# Tuning a nanobody against a PEP-utilising enzyme mobile domain

A glutamate in one of the target's loops sits right against the nanobody's CDR3, hydrogen bonded to its serines. The target is a PEP-utilising enzyme mobile domain-containing protein. Every structure and outcome here comes from computer modelling, with nothing measured at the bench.

Target sequence: MKSEEISEIKGFPSSPGLAIGAARVIRLVEQIWEVEPGEILVCPATNPAWTPVFTKIKAVVTDIGGLTSHAAIVSREYGIPAVTGTGIATSVIKTGDIIKVDGDKGIVIILKRASSNPNSFYLPHLP

Starting nanobody: QVQLQESGGGLVQAGGSLRLSCAASGYTDSIRYMGWYRQAPGKEREFVAAISSGGSTEYADSVKGRFTISRDNAKNTVYLQMNSLKPEDTAVYYCAAAFSRSSPFPYWGQGTQVTVSS

A model of the two together, with the target as the first chain:
Amino acid sequence: MKSEEISEIKGFPSSPGLAIGAARVIRLVEQIWEVEPGEILVCPATNPAWTPVFTKIKAVVTDIGGLTSHAAIVSREYGIPAVTGTGIATSVIKTGDIIKVDGDKGIVIILKRASSNPNSFYLPHLP
Amino acid sequence: QVQLQESGGGLVQAGGSLRLSCAASGYTDSIRYMGWYRQAPGKEREFVAAISSGGSTEYADSVKGRFTISRDNAKNTVYLQMNSLKPEDTAVYYCAAAFSRSSPFPYWGQGTQVTVSS
């Protein structure tokens, strides 16, 4: 049986630019504290309660939203890439995946999958 | 993506010192963690030292007090100063980099050999 892994996700080109980083998939606004600086936010949608996370992230990817959604508008204000309205980003992308967000083309590419066997090498506990 | 190049390995007598360097290139702006691991023949790769972009460090117990990790943010380079070297420090030393703790070290260099003779 052949299986193809989804590695490319399309959406709306909601804020220009290119970013590569580790994905952080969260579904609830209460989880924004889990986002580490420099990560790429992947979530169903954003609204004003999510705005504080935008100071920490390199890019945003959403399942729902168009070119005038909260995620699109705030991303443009912060000057970070955004791909919105992907439909499937939160179901396909896992936290720890290395992804590329192309906000000019509206494309998200999974470059490396998160390891499912953590700490075959010791991972240091640095802040 | 990210490329890591180690340098500074070699042969040294016990009690001596070496300084390893690791230069990062590619998408370096998002690197938050860099570290050193080592692998001796017949052993598993083990943690040596790591440093965060904010300057916090962690060391394996076996190297504390002898090894110092440091970082030059402008050059995207980390260093491992190895003092008071022992034959048991003999290994291939690998540089590693990560963007976040959620993505444990996806990037590795090819390694540099350190050989400590008695």

Numbering runs sequentially along each chain, without an antibody scheme. The glutamate is target E39, and its partners are binder S100 and S102. CDR1 and CDR3 also lie against target strand residues I20, G21 and I98, while CDR2 and the framework meet the target's tail, F121 to P127. Each step modifies the working design, the best so far, and is compared with it.

## 1. S100Y/S102H

S100Y/S102H is predicted to leave the nanobody binding far less tightly. Both CDR3 serines hydrogen bond to target E39, and with rings in their place the model finds no reliable binding position. Lost bonds or crowding could be responsible.

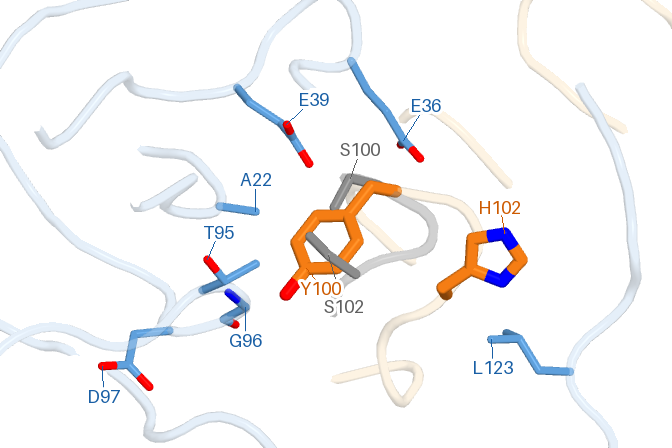
S100Y/S102H laid onto the earlier pose near target E36, E39 and G96, with old side chains gray, new ones orange and target residues blue. The close-ups each come from a single predicted structure, whose polar contacts are dashed; some don't hold up in repeat predictions, and the text doesn't count them.

## 2. I51L/S102L

The computed affinity of I51L/S102L comes out far behind the working design. I51 in CDR2 only grazes target L126, whereas S102 bonds to target E39. The variant has no convincing placement. Leucine may be too bulky at 102, though I51L could contribute.

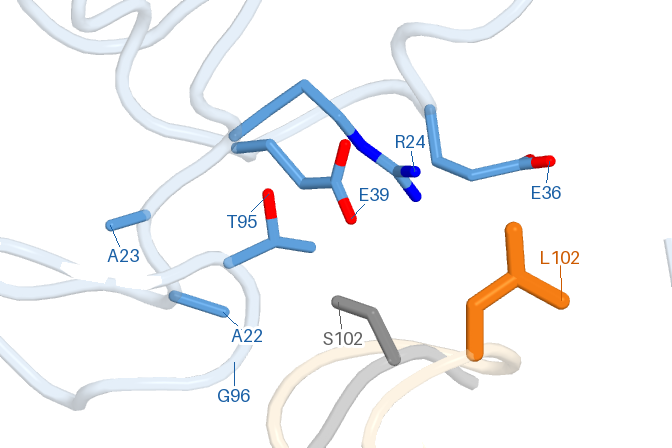
S102L beside target R24, E39, T95 and G96.

## 3. S102T

If we introduce S102T, the prediction is looser binding. Threonine keeps a hydroxyl like the one that bonds to target E39 and adds just a methyl group, yet the pose becomes uncertain. This suggests little room for a branched side chain.

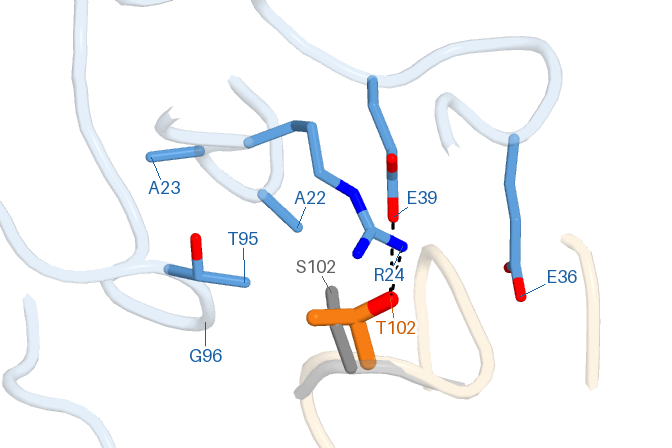
S102T near target A22, R24, E39 and G96.

## 4. R101K/S102A

R101K/S102A probably leaves the nanobody binding more tightly, according to the model. K101 loses arginine's salt bridge to target E36 but keeps its backbone hydrogen bond and packing there. It still bonds to the backbone of target L126 and now also rests against that residue. A102 gives up the bond to target E39 and only brushes R24, E39, T95 and G96. Binder S30 loses its packing against target K58.

Small size may matter more than a hydroxyl at 102, although neither substitution is tested alone. Both join the working design.

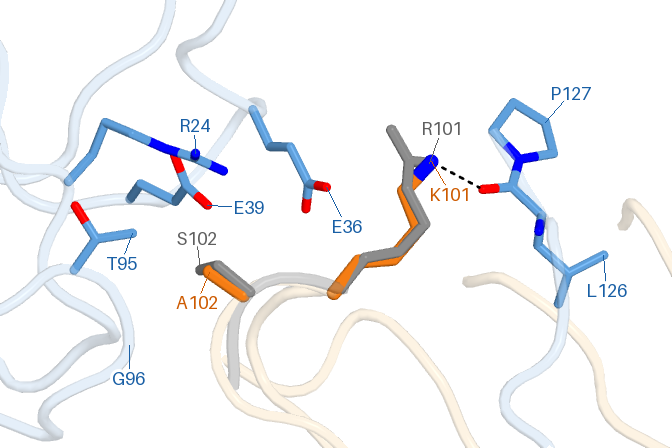
R101K/S102A among target R24, E36, E39 and L126.

## 5. T57D/A102Y

Set against the working design, T57D/A102Y falls far behind in predicted affinity, with no dependable pose. T57 in CDR2 has only glancing contact with target L126. The likelier problem is fitting tyrosine where alanine already reaches target R24, E39, T95 and G96.

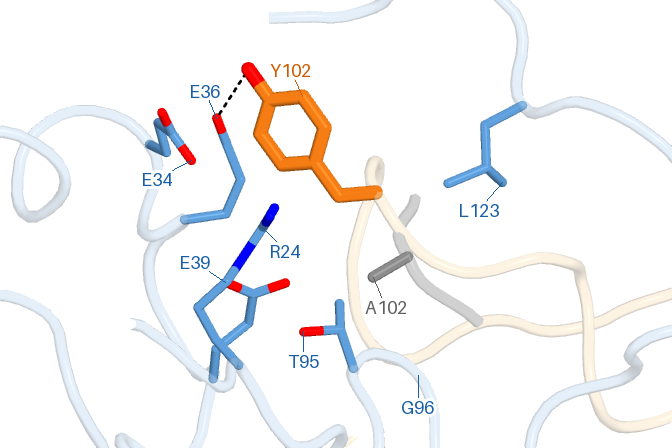
A102Y with target R24, E39, T95 and G96.

## 6. F99L

With F99L, we see looser binding in the model. Leucine at this CDR3 position lies against target G21 and I98 just as phenylalanine does, so the contacts do not explain the drop. A flat ring may cover the strand surface more fully. F99 stays.

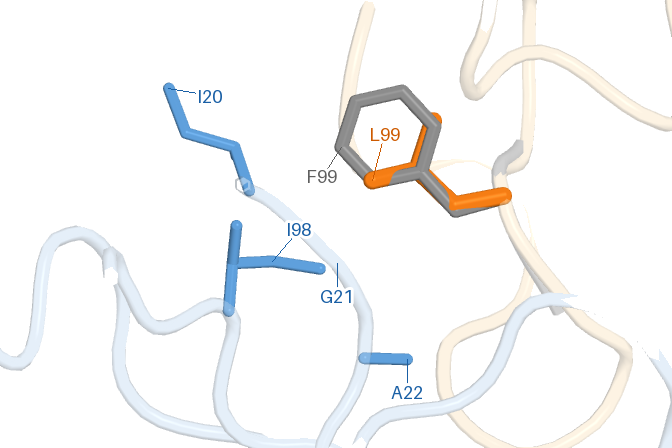
F99L against target I20, G21, A22 and I98.

## 7. P106F

P106F is expected to leave the nanobody holding the target more tightly. Like proline, phenylalanine at this CDR3 position contacts target I98 and K112. Nearby, binder P104 trades target L123 for A114, and binder F105 picks up L123. The larger ring plausibly buries more of the isoleucine and the lysine's hydrocarbon stem, and removing proline may let the loop settle differently. F106 is carried forward.

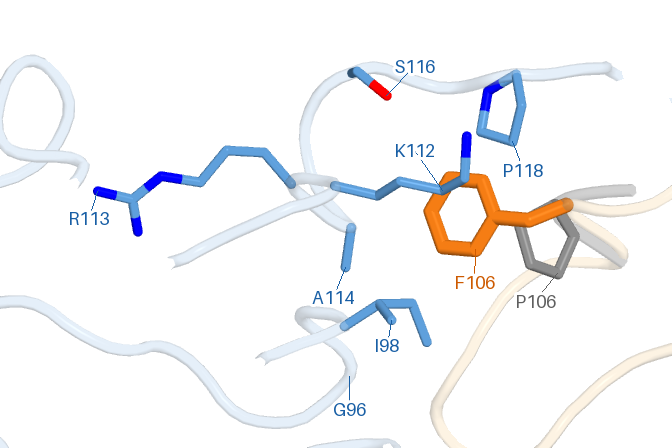
P106F beside target I98, K112, R113 and A114.

## 8. Y27W/E58W

The modelled affinity of Y27W/E58W comes out ahead of the working design. In CDR1, W27 keeps tyrosine's contact with target I20 and also reaches L111. In CDR2, E58 hydrogen bonds to target Y122 and the H125 backbone while touching Y122, P124 and L126; W58 instead lies against L123 and L126.

Binder S30 gains a hydrogen bond to target K58, and binder K101 meets target L123. Binder Y33 lets go of target L126 and P127, and binder S56 also leaves P127. Both tryptophans find aliphatic partners, so hydrophobic burial may outweigh these losses, but their shares cannot be separated. Both are kept.

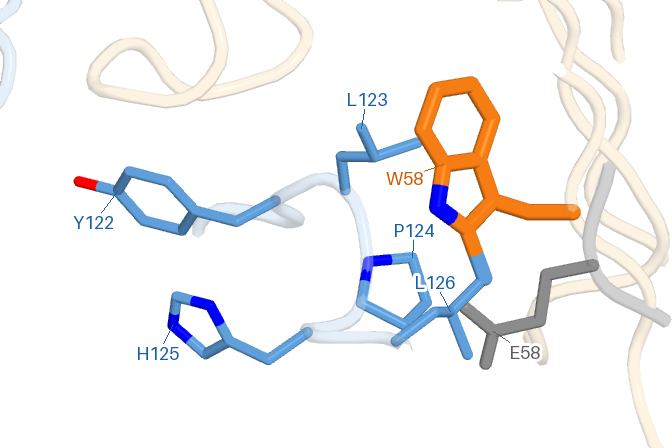
E58W along target residues Y122 to L126.

## 9. D29S/S103N

Introducing D29S/S103N gives much looser predicted binding and no trustworthy pose. D29 in CDR1 scarcely meets target K58, while S103 in CDR3 sits against target G96 and bonds to its backbone. Asparagine may be too long for that close approach, though losing the aspartate's charge could also matter.

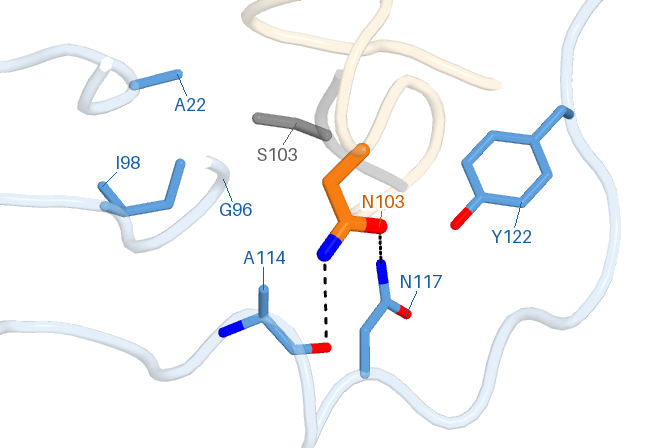
S103N near target A22, G96 and I98.

## 10. W58R

In the model, W58R leaves the nanobody binding far less tightly. Arginine abandons target L123 and L126 for H125 and P127, and the pose shifts. Binder Y33 moves from target L123 to L126 and P127, framework F47 slides from target P124 to H125, and framework R45 loses target F121. Tryptophan seems to help hold the tail in register along the framework.

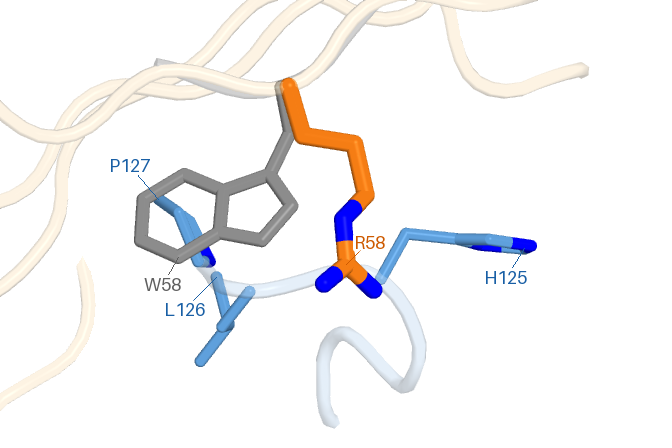
W58R near target H125, L126 and P127, with the old binder laid onto the new pose.

## 11. W58N/Y107A

The predicted affinity of W58N/Y107A trails the working design by a wide margin. N58 exchanges tryptophan's packing for a hydrogen bond to the target H125 backbone. In CDR3, A107 loses tyrosine's contact with target K112 and finds no lasting replacement. The pose shifts, with binder Y33 and F47 moving as in step 10 and framework Y37 losing its packing against target F121. The repeated slip points to position 58, without clearing Y107A.

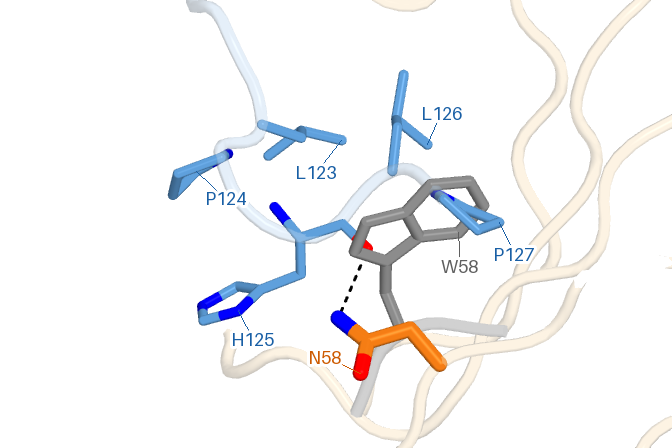
W58N along target residues L123 to P127.

## 12. A102E

If we introduce A102E, computed binding is far looser, and the complex cannot be placed with confidence. Alanine lightly touches target R24, E36, E39, T95, G96 and Y122. Glutamate likely crowds this space, and its charge may be repelled by E36 and E39.

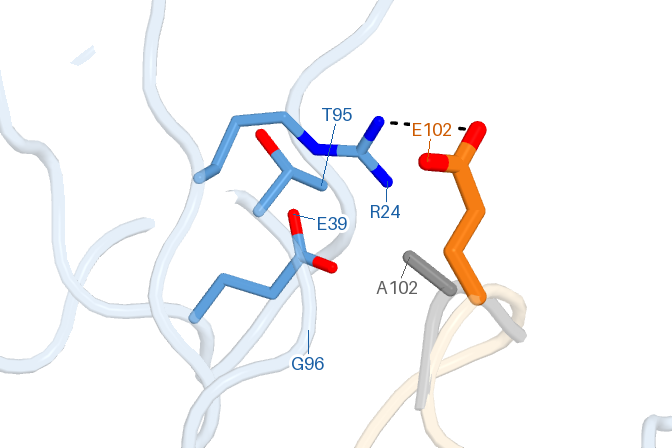
A102E among target R24, E39, T95 and G96.

## 13. R32Y

R32Y is predicted to leave a much weaker grip on the target. R32 in CDR1 lies against target P37 and hydrogen bonds to its backbone, whereas the tyrosine variant has no settled pose. A rigid ring presumably cannot reproduce arginine's flexible stem and hydrogen-donating tip.

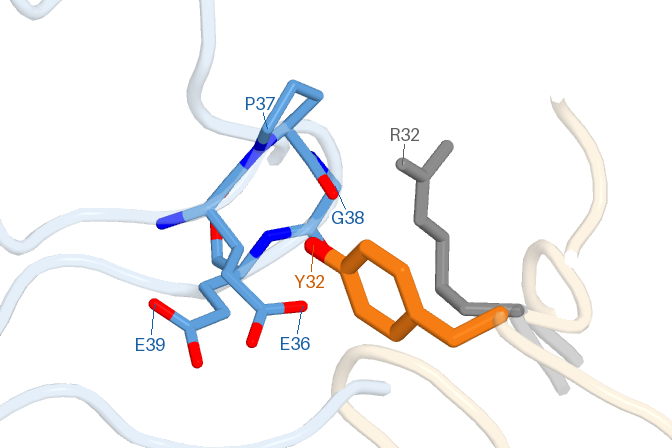
R32Y laid onto the earlier pose beside target E36, P37, G38 and E39.

## 14. R32F/A102W

For R32F/A102W, modelled affinity comes out far behind, and the binding position is unresolved. Phenylalanine's side chain cannot bond to the target P37 backbone, and tryptophan is probably much too large for the niche beside target E39 and G96. Either could suffice.

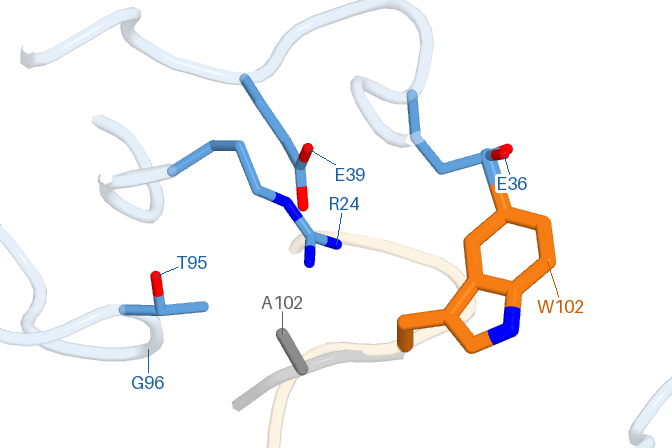
A102W with target R24, E36, E39, T95 and G96.

## 15. S103A/F106M

With S103A/F106M, we see far looser predicted binding. A103 still touches target G96 but loses the hydrogen bond to its backbone. M106 keeps phenylalanine's partners, target I98, K112, R113 and A114. Binder Y33 gains packing against target E36, and binder K101 loses target L123. The missing hydroxyl is a natural suspect, but flexible methionine may also fill the patch less well than a ring.

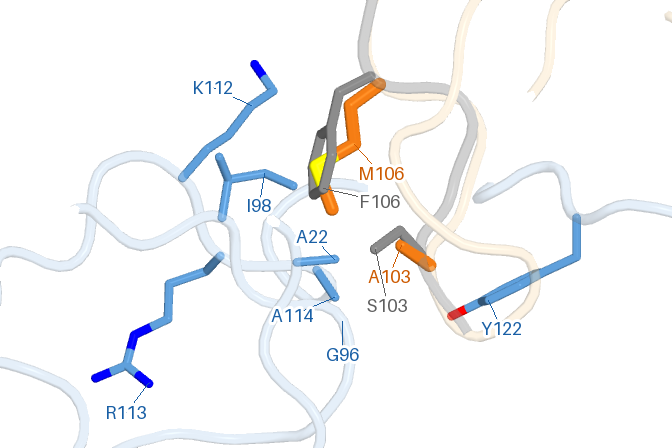
S103A/F106M near target G96, I98, K112, R113 and A114.

## 16. Y33W/F106E

Y33W/F106E probably leaves the nanobody binding far less tightly, as modelled, and no credible pose emerges. Y33 in CDR1 hydrogen bonds to target E36 and contacts L123; tryptophan is wider and lacks its hydroxyl. E106 brings charge against hydrophobic target I98, a cost that nearby K112 and R113 may not repay.

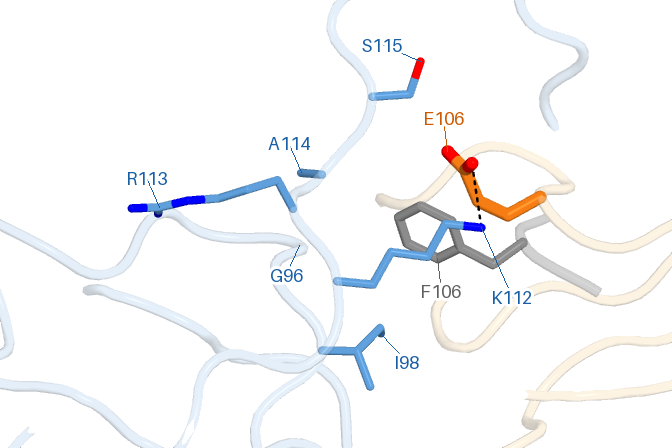
F106E beside target I98, K112, R113 and A114.

## 17. S30A/F106I

Compared with the working design, S30A/F106I lands far behind in computed affinity, with an uncertain pose. S30 in CDR1 bonds to target K58 and the I20 backbone, and alanine removes its hydroxyl. Isoleucine is hydrophobic but may lack phenylalanine's reach across target I98 and K112 to A114. The two effects remain entangled.

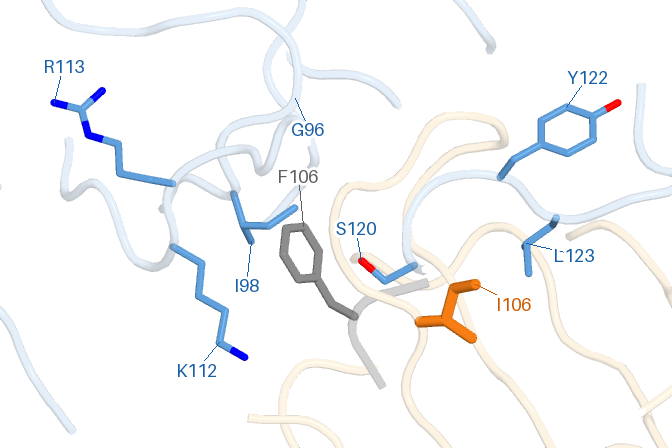
F106I near target I98, K112, R113 and Y122.

## 18. R32I/Y107K

If we introduce R32I/Y107K, the model gives much looser binding and no reliable placement. Isoleucine cannot supply arginine's hydrogen bond to the target P37 backbone. Lysine replaces a ring resting on target K112 with a like charge, so repulsion may add to the loss.

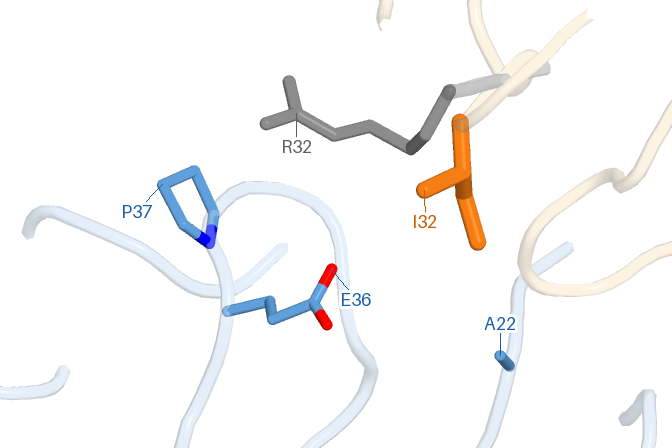
R32I laid onto the earlier pose near target A22, E36 and P37.

## The final design

The best design is the one reached in step 8, carrying Y27W/E58W/R101K/S102A/P106F. It is predicted to bind far more tightly than the starting nanobody, and its interface is modelled with confidence.

Final sequence: QVQLQESGGGLVQAGGSLRLSCAASGWTDSIRYMGWYRQAPGKEREFVAAISSGGSTWYADSVKGRFTISRDNAKNTVYLQMNSLKPEDTAVYYCAAAFSKASPFFYWGQGTQVTVSS

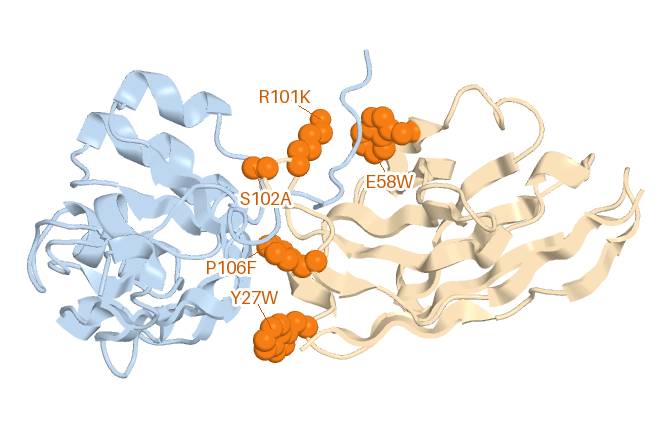
The whole final complex, with the target pale blue, the binder pale orange and side chains that differ from the start as orange spheres.

## What this target wants

The predictions favor aromatic side chains over the target's hydrophobic patches. Binder F99 covers target G21 and I98, F106 spans target I98 and K112 to A114, and W58 holds target L123 and L126. Each outperforms an alternative in a single substitution. Binder W27, on target I20 and L111, and Y107, on target K112, fit the pattern but are tested only in pairs. Framework Y37, R45, F47 and W108 support the target's tail and are never varied.

Where CDR3 comes closest, the predictions favor small residues: alanine at binder 102 and, on evidence from paired substitutions, serines at 100 and 103 that bond to target E39 and the G96 backbone. The preferred polar contacts also include binder R32 to the target P37 backbone, binder S30 to target I20 and K58, and binder Y33 and K101 to target E36, where a salt bridge appears dispensable.

The modelling argues against bulky or branched side chains at binder 102, a ring or branched hydrophobe at 32, and charged or small polar residues in place of the tryptophan at 58.